A lone tryptophan sits on one strand of this target, a Roadblock/LC7 domain-containing protein from Trinickia violacea, in a site it shares with several methionines. Our starting point is a 90-residue helical minibinder.

Target sequence: MANVDNQSEPLLTLAEYLELSLDEGGLVILARTSEQSFTVYIGDMMDSLGDMRTRGNIAAATALAILEQTSPGWNQIVVGGQTYRFMRTYAQLEEIPATVFTPI

Starting binder: SLKEALEGAREIIEDLEEYLEEYGVDPDLVEEKIDKLEELVEKHPDQGKLIESQVKYITNQKEQGEDLEEIVEQMKNFLEFIDIFVEKNS

The predicted pose of the binder on its target:
């Protein structure tokens, strides 16, 4: 499916975290930390999981929508007239499965 | 180095892909390659934390009984990440 300009709140939320991660030189990590929420971490590209910083919590519905609207592997989305390119990969934070978004 | 760890992971996954093309999905081979990825992580403890976390995900999915074809797709996803990461940091 071709990427189109998206006005959805889940992709706007992802774009905001991708912008933050680019400013910090890292990547975005989503992990479900309760039934109702995912925690968002920003990590360093070279040691992303050893020096992660918590950046927020988002509703589980929002995080699940992000995962539904993106794919494992290479992604390109247009949000608010800006193009975001990233790789979506799998990761494990101890016993919690997580999703990693790496800006390209 | 991180590059050496990533290249090692690439070789392991590419070897698996070649075998699967010729002989189809073999549970014992998939487990062998996952074991090799775990050994690789142990050889590069300070420079493979991102690798370690992705390999641990795959290992846990296997231990939880995830479908072998899904496991292979996760390994291919990791291979795509390796290719982009090496290019971006070369």

Every structure and outcome here comes from computation, not from measured affinities. Each step applies mutations to the best design so far and compares the result with it.

## Step 1: Two shorter side chains

Does Q54N+K88S improve binding?

Prediction: No, binding declines sharply.

Binder Gln54, on helix 3, hydrogen-bonds to target Thr89, and binder Lys88, on helix 4, to the backbone of target Pro103. The variant has no reliable pose. Both replacements are polar but may lack the reach, so the starting design stays.

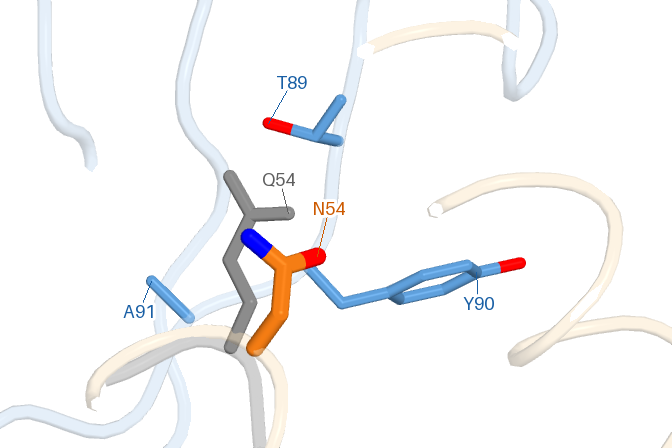
Q54N near target Thr89, Tyr90 and Ala91, with the old side chain gray, the new one orange and the target's residues blue. Only one of the repeated predictions is pictured each time, with dashes for its possible hydrogen bonds; the description keeps to bonds found in a majority of the models.

## Step 2: Around target Tyr90

Does Y57K+N77V do anything to binding?

Prediction: Yes, it weakens it greatly.

Binder Tyr57 rests against target Tyr90, Ala91 and Pro97, while binder Asn77 hydrogen-bonds to the backbone of target Arg88. The mutations remove an aromatic ring and an amide, and no dependable complex emerges. Either loss could matter.

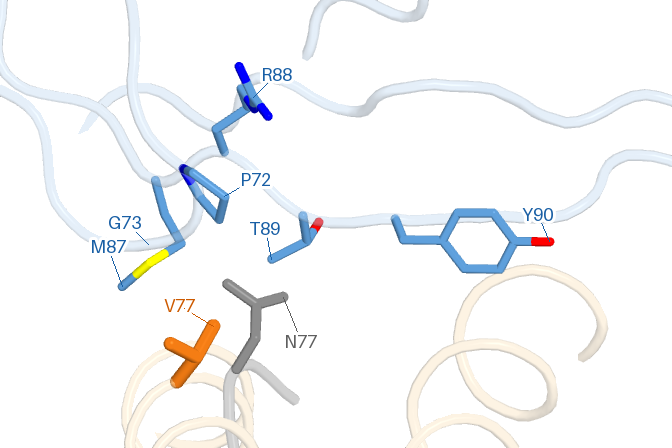
N77V near target Gly73, Arg88, Thr89 and Tyr90.

## Step 3: Lysine to arginine

Where does K88R stand against the best design so far?

Prediction: Ahead, so it is carried forward.

Binder Arg88 keeps the hydrogen bond to target Pro103, and its longer side chain may reach that backbone more comfortably. Nearby, binder Ile84 gains target Thr102, while binder Asn77 leaves target Arg88, Thr89 and Tyr90 for Gly73.

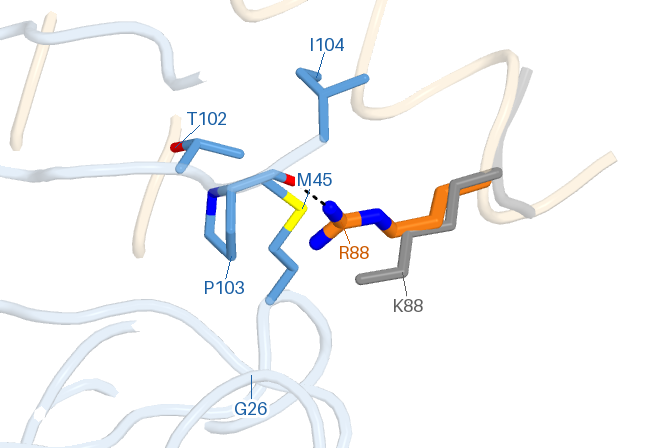
K88R beside target Met45, Pro103 and Ile104.

## Step 4: Helix 3 and its loop

Does Q47K+I51V+S53A improve binding?

Prediction: Yes, binding improves, and all three mutations are kept.

Binder Lys47 meets target Met46, where glutamine had no lasting contact. Position 51 makes none before or after. Binder Ala53 retains serine's backbone hydrogen bond with target Gln92, and alanine generally suits helices. Binder Leu50 also gains target Val100, and binder Ile84 gains target Met45. No single mutation can claim the credit.

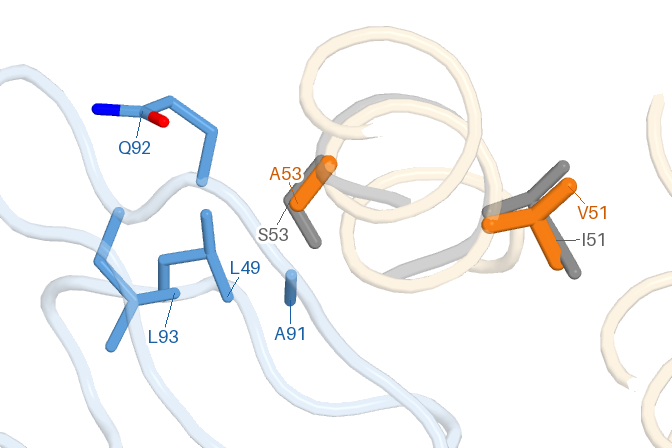
S53A and I51V near target Leu49, Ala91 and Gln92.

## Step 5: A ring on helix 4

Does F85Q do anything to binding?

Prediction: Not really, it is neutral, and phenylalanine stays.

Binder Phe85 lies against target Met45 and Met46, while glutamine touches only Met45. Binder Val51 picks up that methionine too, as binder Ile84 loses it. The ring appears dispensable, perhaps because neighboring contacts can adjust.

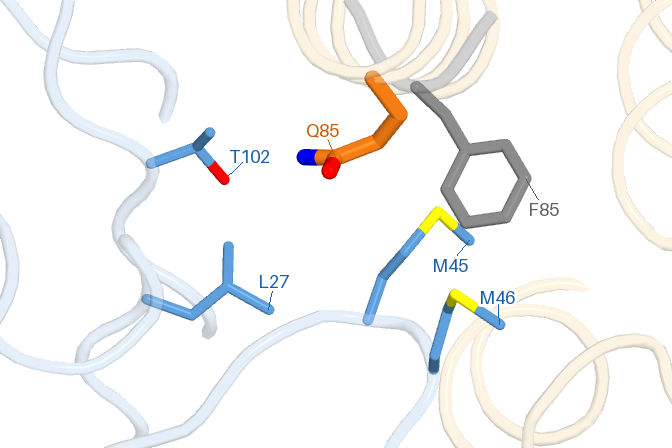
F85Q beside target Met45 and Met46.

## Step 6: Along the nonpolar surface

Where does L50Y+I84T+N89I stand?

Prediction: Far behind the best design so far.

Binder Leu50 nestles against target Leu27 and Val100, binder Ile84 against a patch including target Trp74 and Met87, and binder Asn89 against target Met46. The variant cannot be placed with confidence. Tyrosine may crowd its spot, or threonine may be too small and polar for its own.

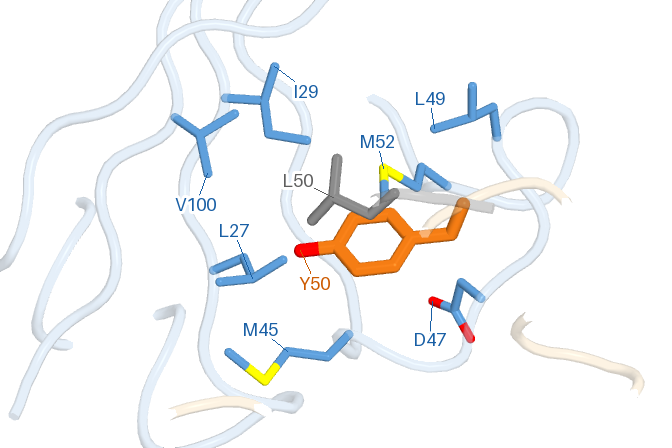
L50Y near target Leu27, Ile29 and Val100.

## Step 7: A methionine among methionines

Does D46I+E73D+F81M improve binding?

Prediction: No, binding declines.

Binder positions 46 and 73 have little or no target contact. Binder Met81 keeps phenylalanine's contact with target Met45 and adds Thr89, but binder Ile84 loses target Met45 and Met87. That loss may outweigh the gains, which include new backbone hydrogen bonds near the start of helix 3.

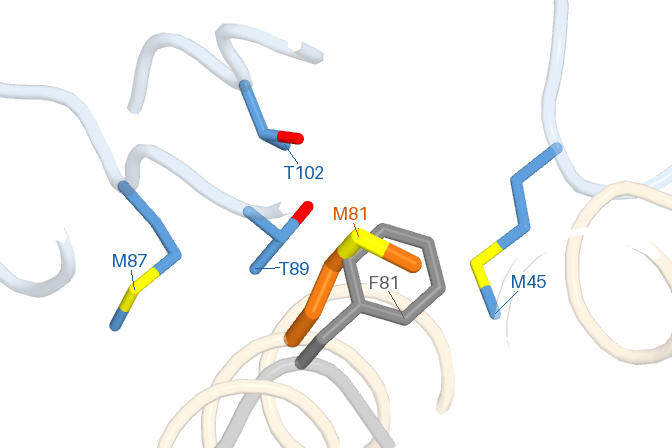
F81M among target Met45, Met87 and Thr89.

## Step 8: Two charges removed

Does E17V+K49F do anything to binding?

Prediction: Not really, so neither mutation is adopted here.

Binder position 17, on helix 1, has no steady contact either way. Binder Phe49 keeps lysine's contacts with target Ser48 and Leu49 and adds Leu93. A ring seems well suited to leucines, yet the overall result does not move.

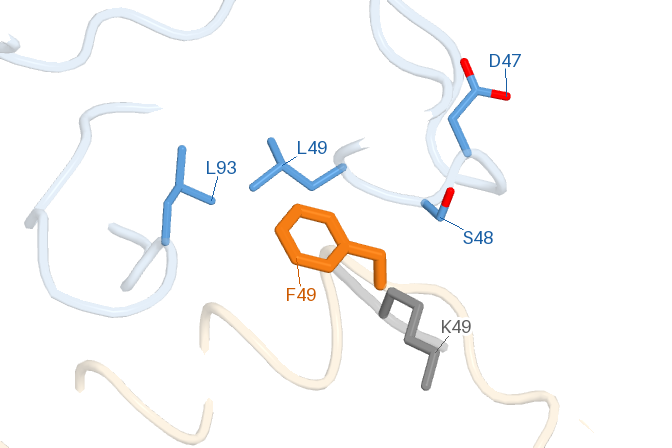
K49F beside target Ser48, Leu49 and Leu93.

## Step 9: One carbon fewer

Where does I84V stand?

Prediction: Far behind the best design so far.

Binder Ile84 fits among target Met45, Trp74, Met87, Thr102 and Ile104. Valine only grazes Met45, Thr102 and Ile104, and misses the others. Both side chains are nonpolar and branched, so the likely problem is unfilled space, which could also apply to threonine in step 6.

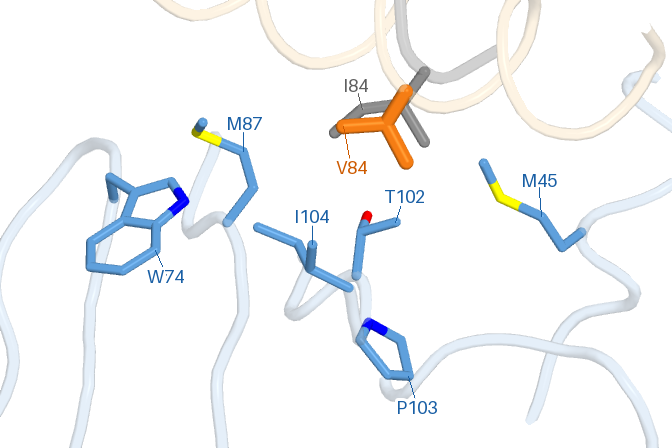
I84V among target Met45, Trp74, Met87 and Ile104.

## Step 10: Glycine in helix 3

Does D46E+L50G improve binding?

Prediction: No, binding declines steeply.

No convincing pose is found. Binder Asp46 has no stable contact to lose, so suspicion falls on L50G. Glycine removes the side chain that meets target Leu27 and Val100, and it may loosen the helix too.

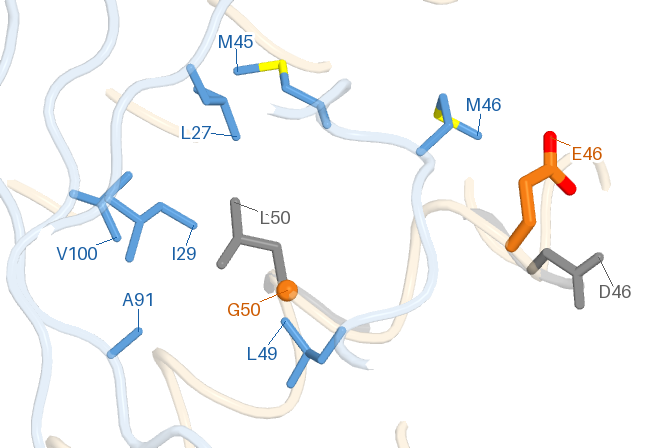
L50G and D46E near target Leu27, Met46 and Val100.

## Step 11: Positions 49 and 75

Does K49F+M75V do anything to binding?

Prediction: Yes, it strengthens it, and both mutations are carried forward.

Binder Phe49 again adds target Leu93, and binder His44 now touches target Met46. Position 75, on helix 4, has no steady contact as methionine or valine. Since K49F was neutral alongside E17V, its partner seems to matter, though the contacts do not show why.

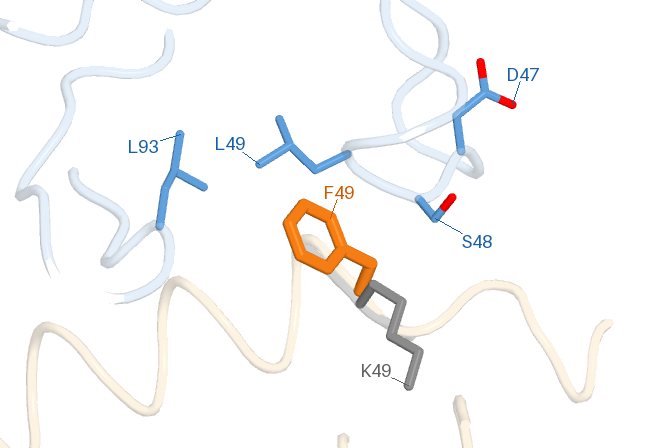
K49F with target Ser48, Leu49 and Leu93.

## Step 12: Facing the strand

Where does Q54D+Y57F+E80Y stand?

Prediction: A long way behind.

The variant has no trustworthy pose. Aspartate puts a short, charged group where binder Gln54 bonds to target Thr89. Phenylalanine removes the hydroxyl of binder Tyr57, and tyrosine adds bulk where binder Glu80 meets target Met87. Any of these could be responsible.

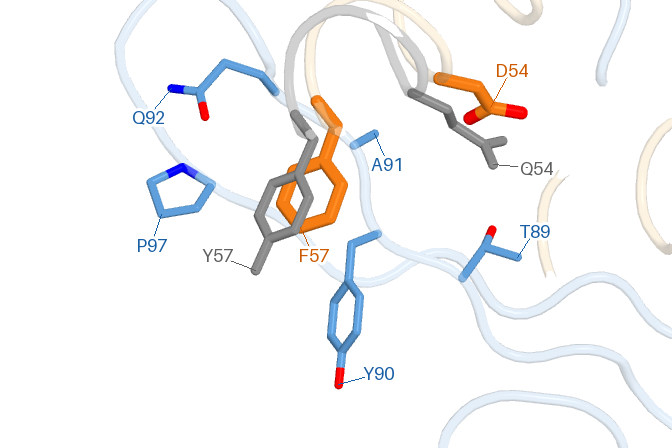
Y57F and Q54D along target Thr89, Tyr90 and Gln92.

## Step 13: Moving a tyrosine

Does Q54Y+Y57M+N77L improve binding?

Prediction: No, binding drops a great deal.

Binder Tyr54 still hydrogen-bonds to target Thr89, and binder Leu77 trades target Gly73 for Met87. Binder Met57 loses target Pro97, while binder Ile84 loses target Ile104. New hydrogen bonds form elsewhere, so the contacts do not clearly explain so large a fall.

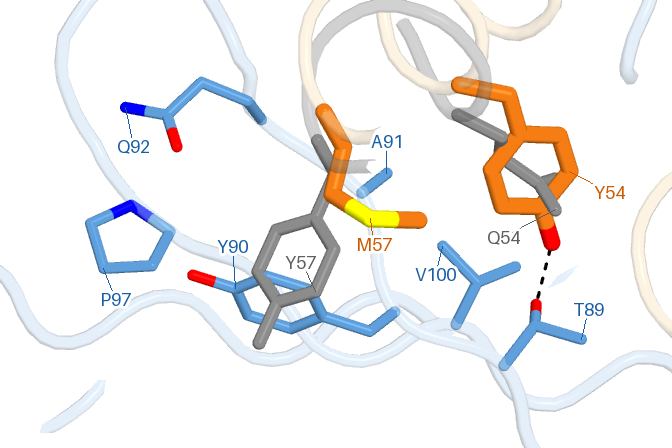
Y57M and Q54Y near target Thr89, Tyr90 and Pro97.

## Step 14: A branched side chain at 53

Does A53V do anything to binding?

Prediction: Yes, it weakens it severely.

Binder Ala53 shares a backbone hydrogen bond with target Gln92, which brings the chains close together. With valine, no reliable complex appears. Serine and alanine both fit here, suggesting there is room only for a small side chain.

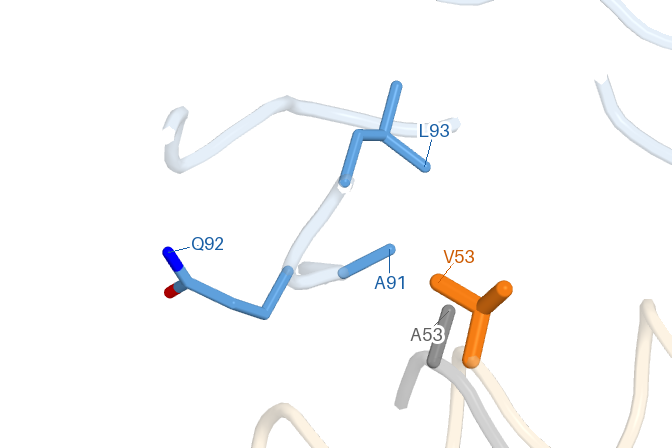
A53V beside target Ala91, Gln92 and Leu93.

## Step 15: Two lysines and an aspartate

Where does F49K+N77D+R88K stand?

Prediction: Far behind the best design so far.

The binder shifts on the target. Its Lys49 holds no steady contact, and its Lys88 touches target Ile104 without arginine's bond to Pro103. Binder Asp77 stays by target Gly73. Earlier designs tolerate both lysines, so the new negative charge or the combination may be to blame.

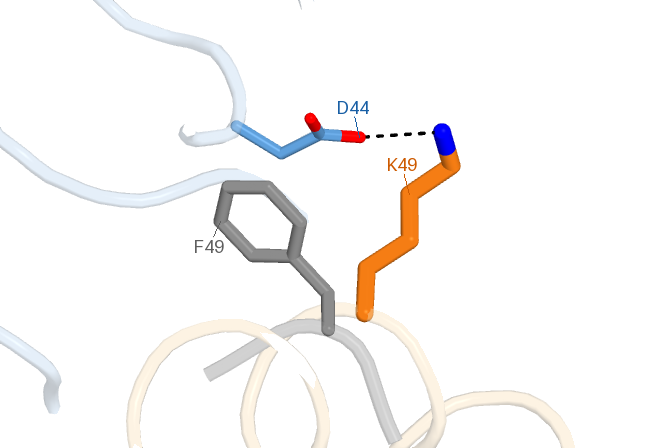
F49K shown with target Asp44.

## Step 16: Glutamine to leucine

Does Q54L improve binding?

Prediction: No, binding declines sharply.

Binder Gln54 hydrogen-bonds to target Thr89 and leans on Ala91. Leucine's side chain cannot make that bond, and the variant finds no credible pose. Polarity probably matters here, although step 13 shows that keeping the bond is no guarantee.

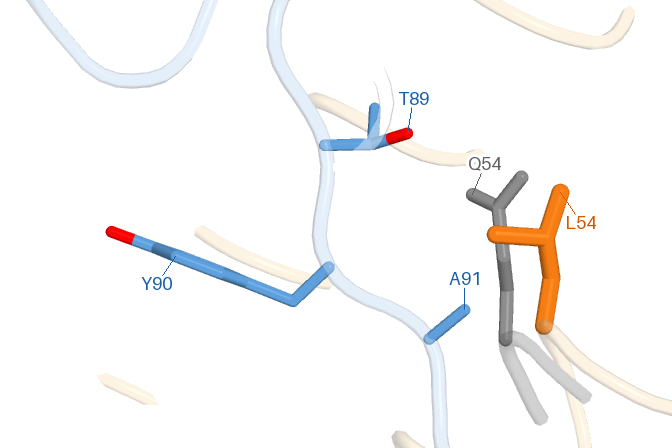
Q54L near target Thr89, Tyr90 and Ala91.

## Step 17: Trimming near target Met46

Does K47S+F85G do anything to binding?

Prediction: Not really, and the best design so far stays.

Binder Ser47 still touches target Met46, while binder Gly85 only brushes target Met45. New backbone hydrogen bonds from binder Gly48 and Phe49 to target Asp47 may offset this and other lost contacts. As in step 5, the ring at 85 looks optional.

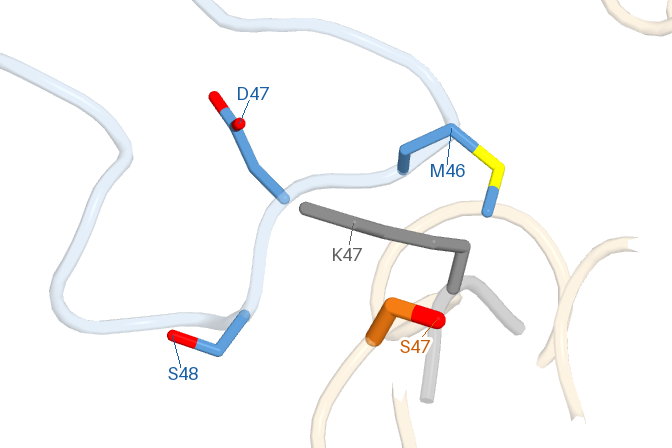
K47S beside target Met46, Asp47 and Ser48.

## What this target wants

The best design overall comes from step 11. It carries Q47K+K49F+I51V+S53A+M75V+K88R and is predicted to bind far better than the start, with a confidently modelled interface.

Final binder: SLKEALEGAREIIEDLEEYLEEYGVDPDLVEEKIDKLEELVEKHPDKGFLVEAQVKYITNQKEQGEDLEEIVEQVKNFLEFIDIFVERNS

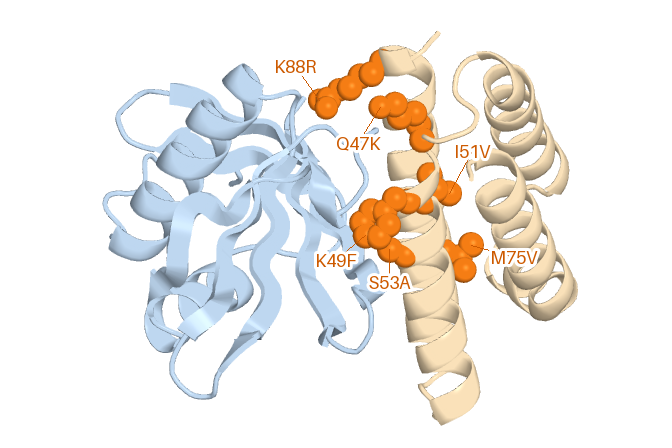
The final complex, with the target pale blue, the binder pale orange and the side chains that differ from the start as orange spheres.

On binder helix 4, the predictions favor isoleucine at 84, filling the patch around target Trp74 and Met87, and arginine at 88, reaching the backbone of target Pro103. On helix 3, they favor a small residue at 53 against target Gln92 and glutamine at 54 for target Thr89.

Evidence from combined mutations also favors Leu50 against target Leu27 and Ile29, Tyr57 over target Tyr90 and Pro97, and Phe49, paired with Val75, reaching target Leu93. Binder position 85 is forgiving.

The predictions argue most clearly against shrinking position 84, enlarging 53 to valine, or making 54 nonpolar. At this site, a single carbon can decide the modelled fit.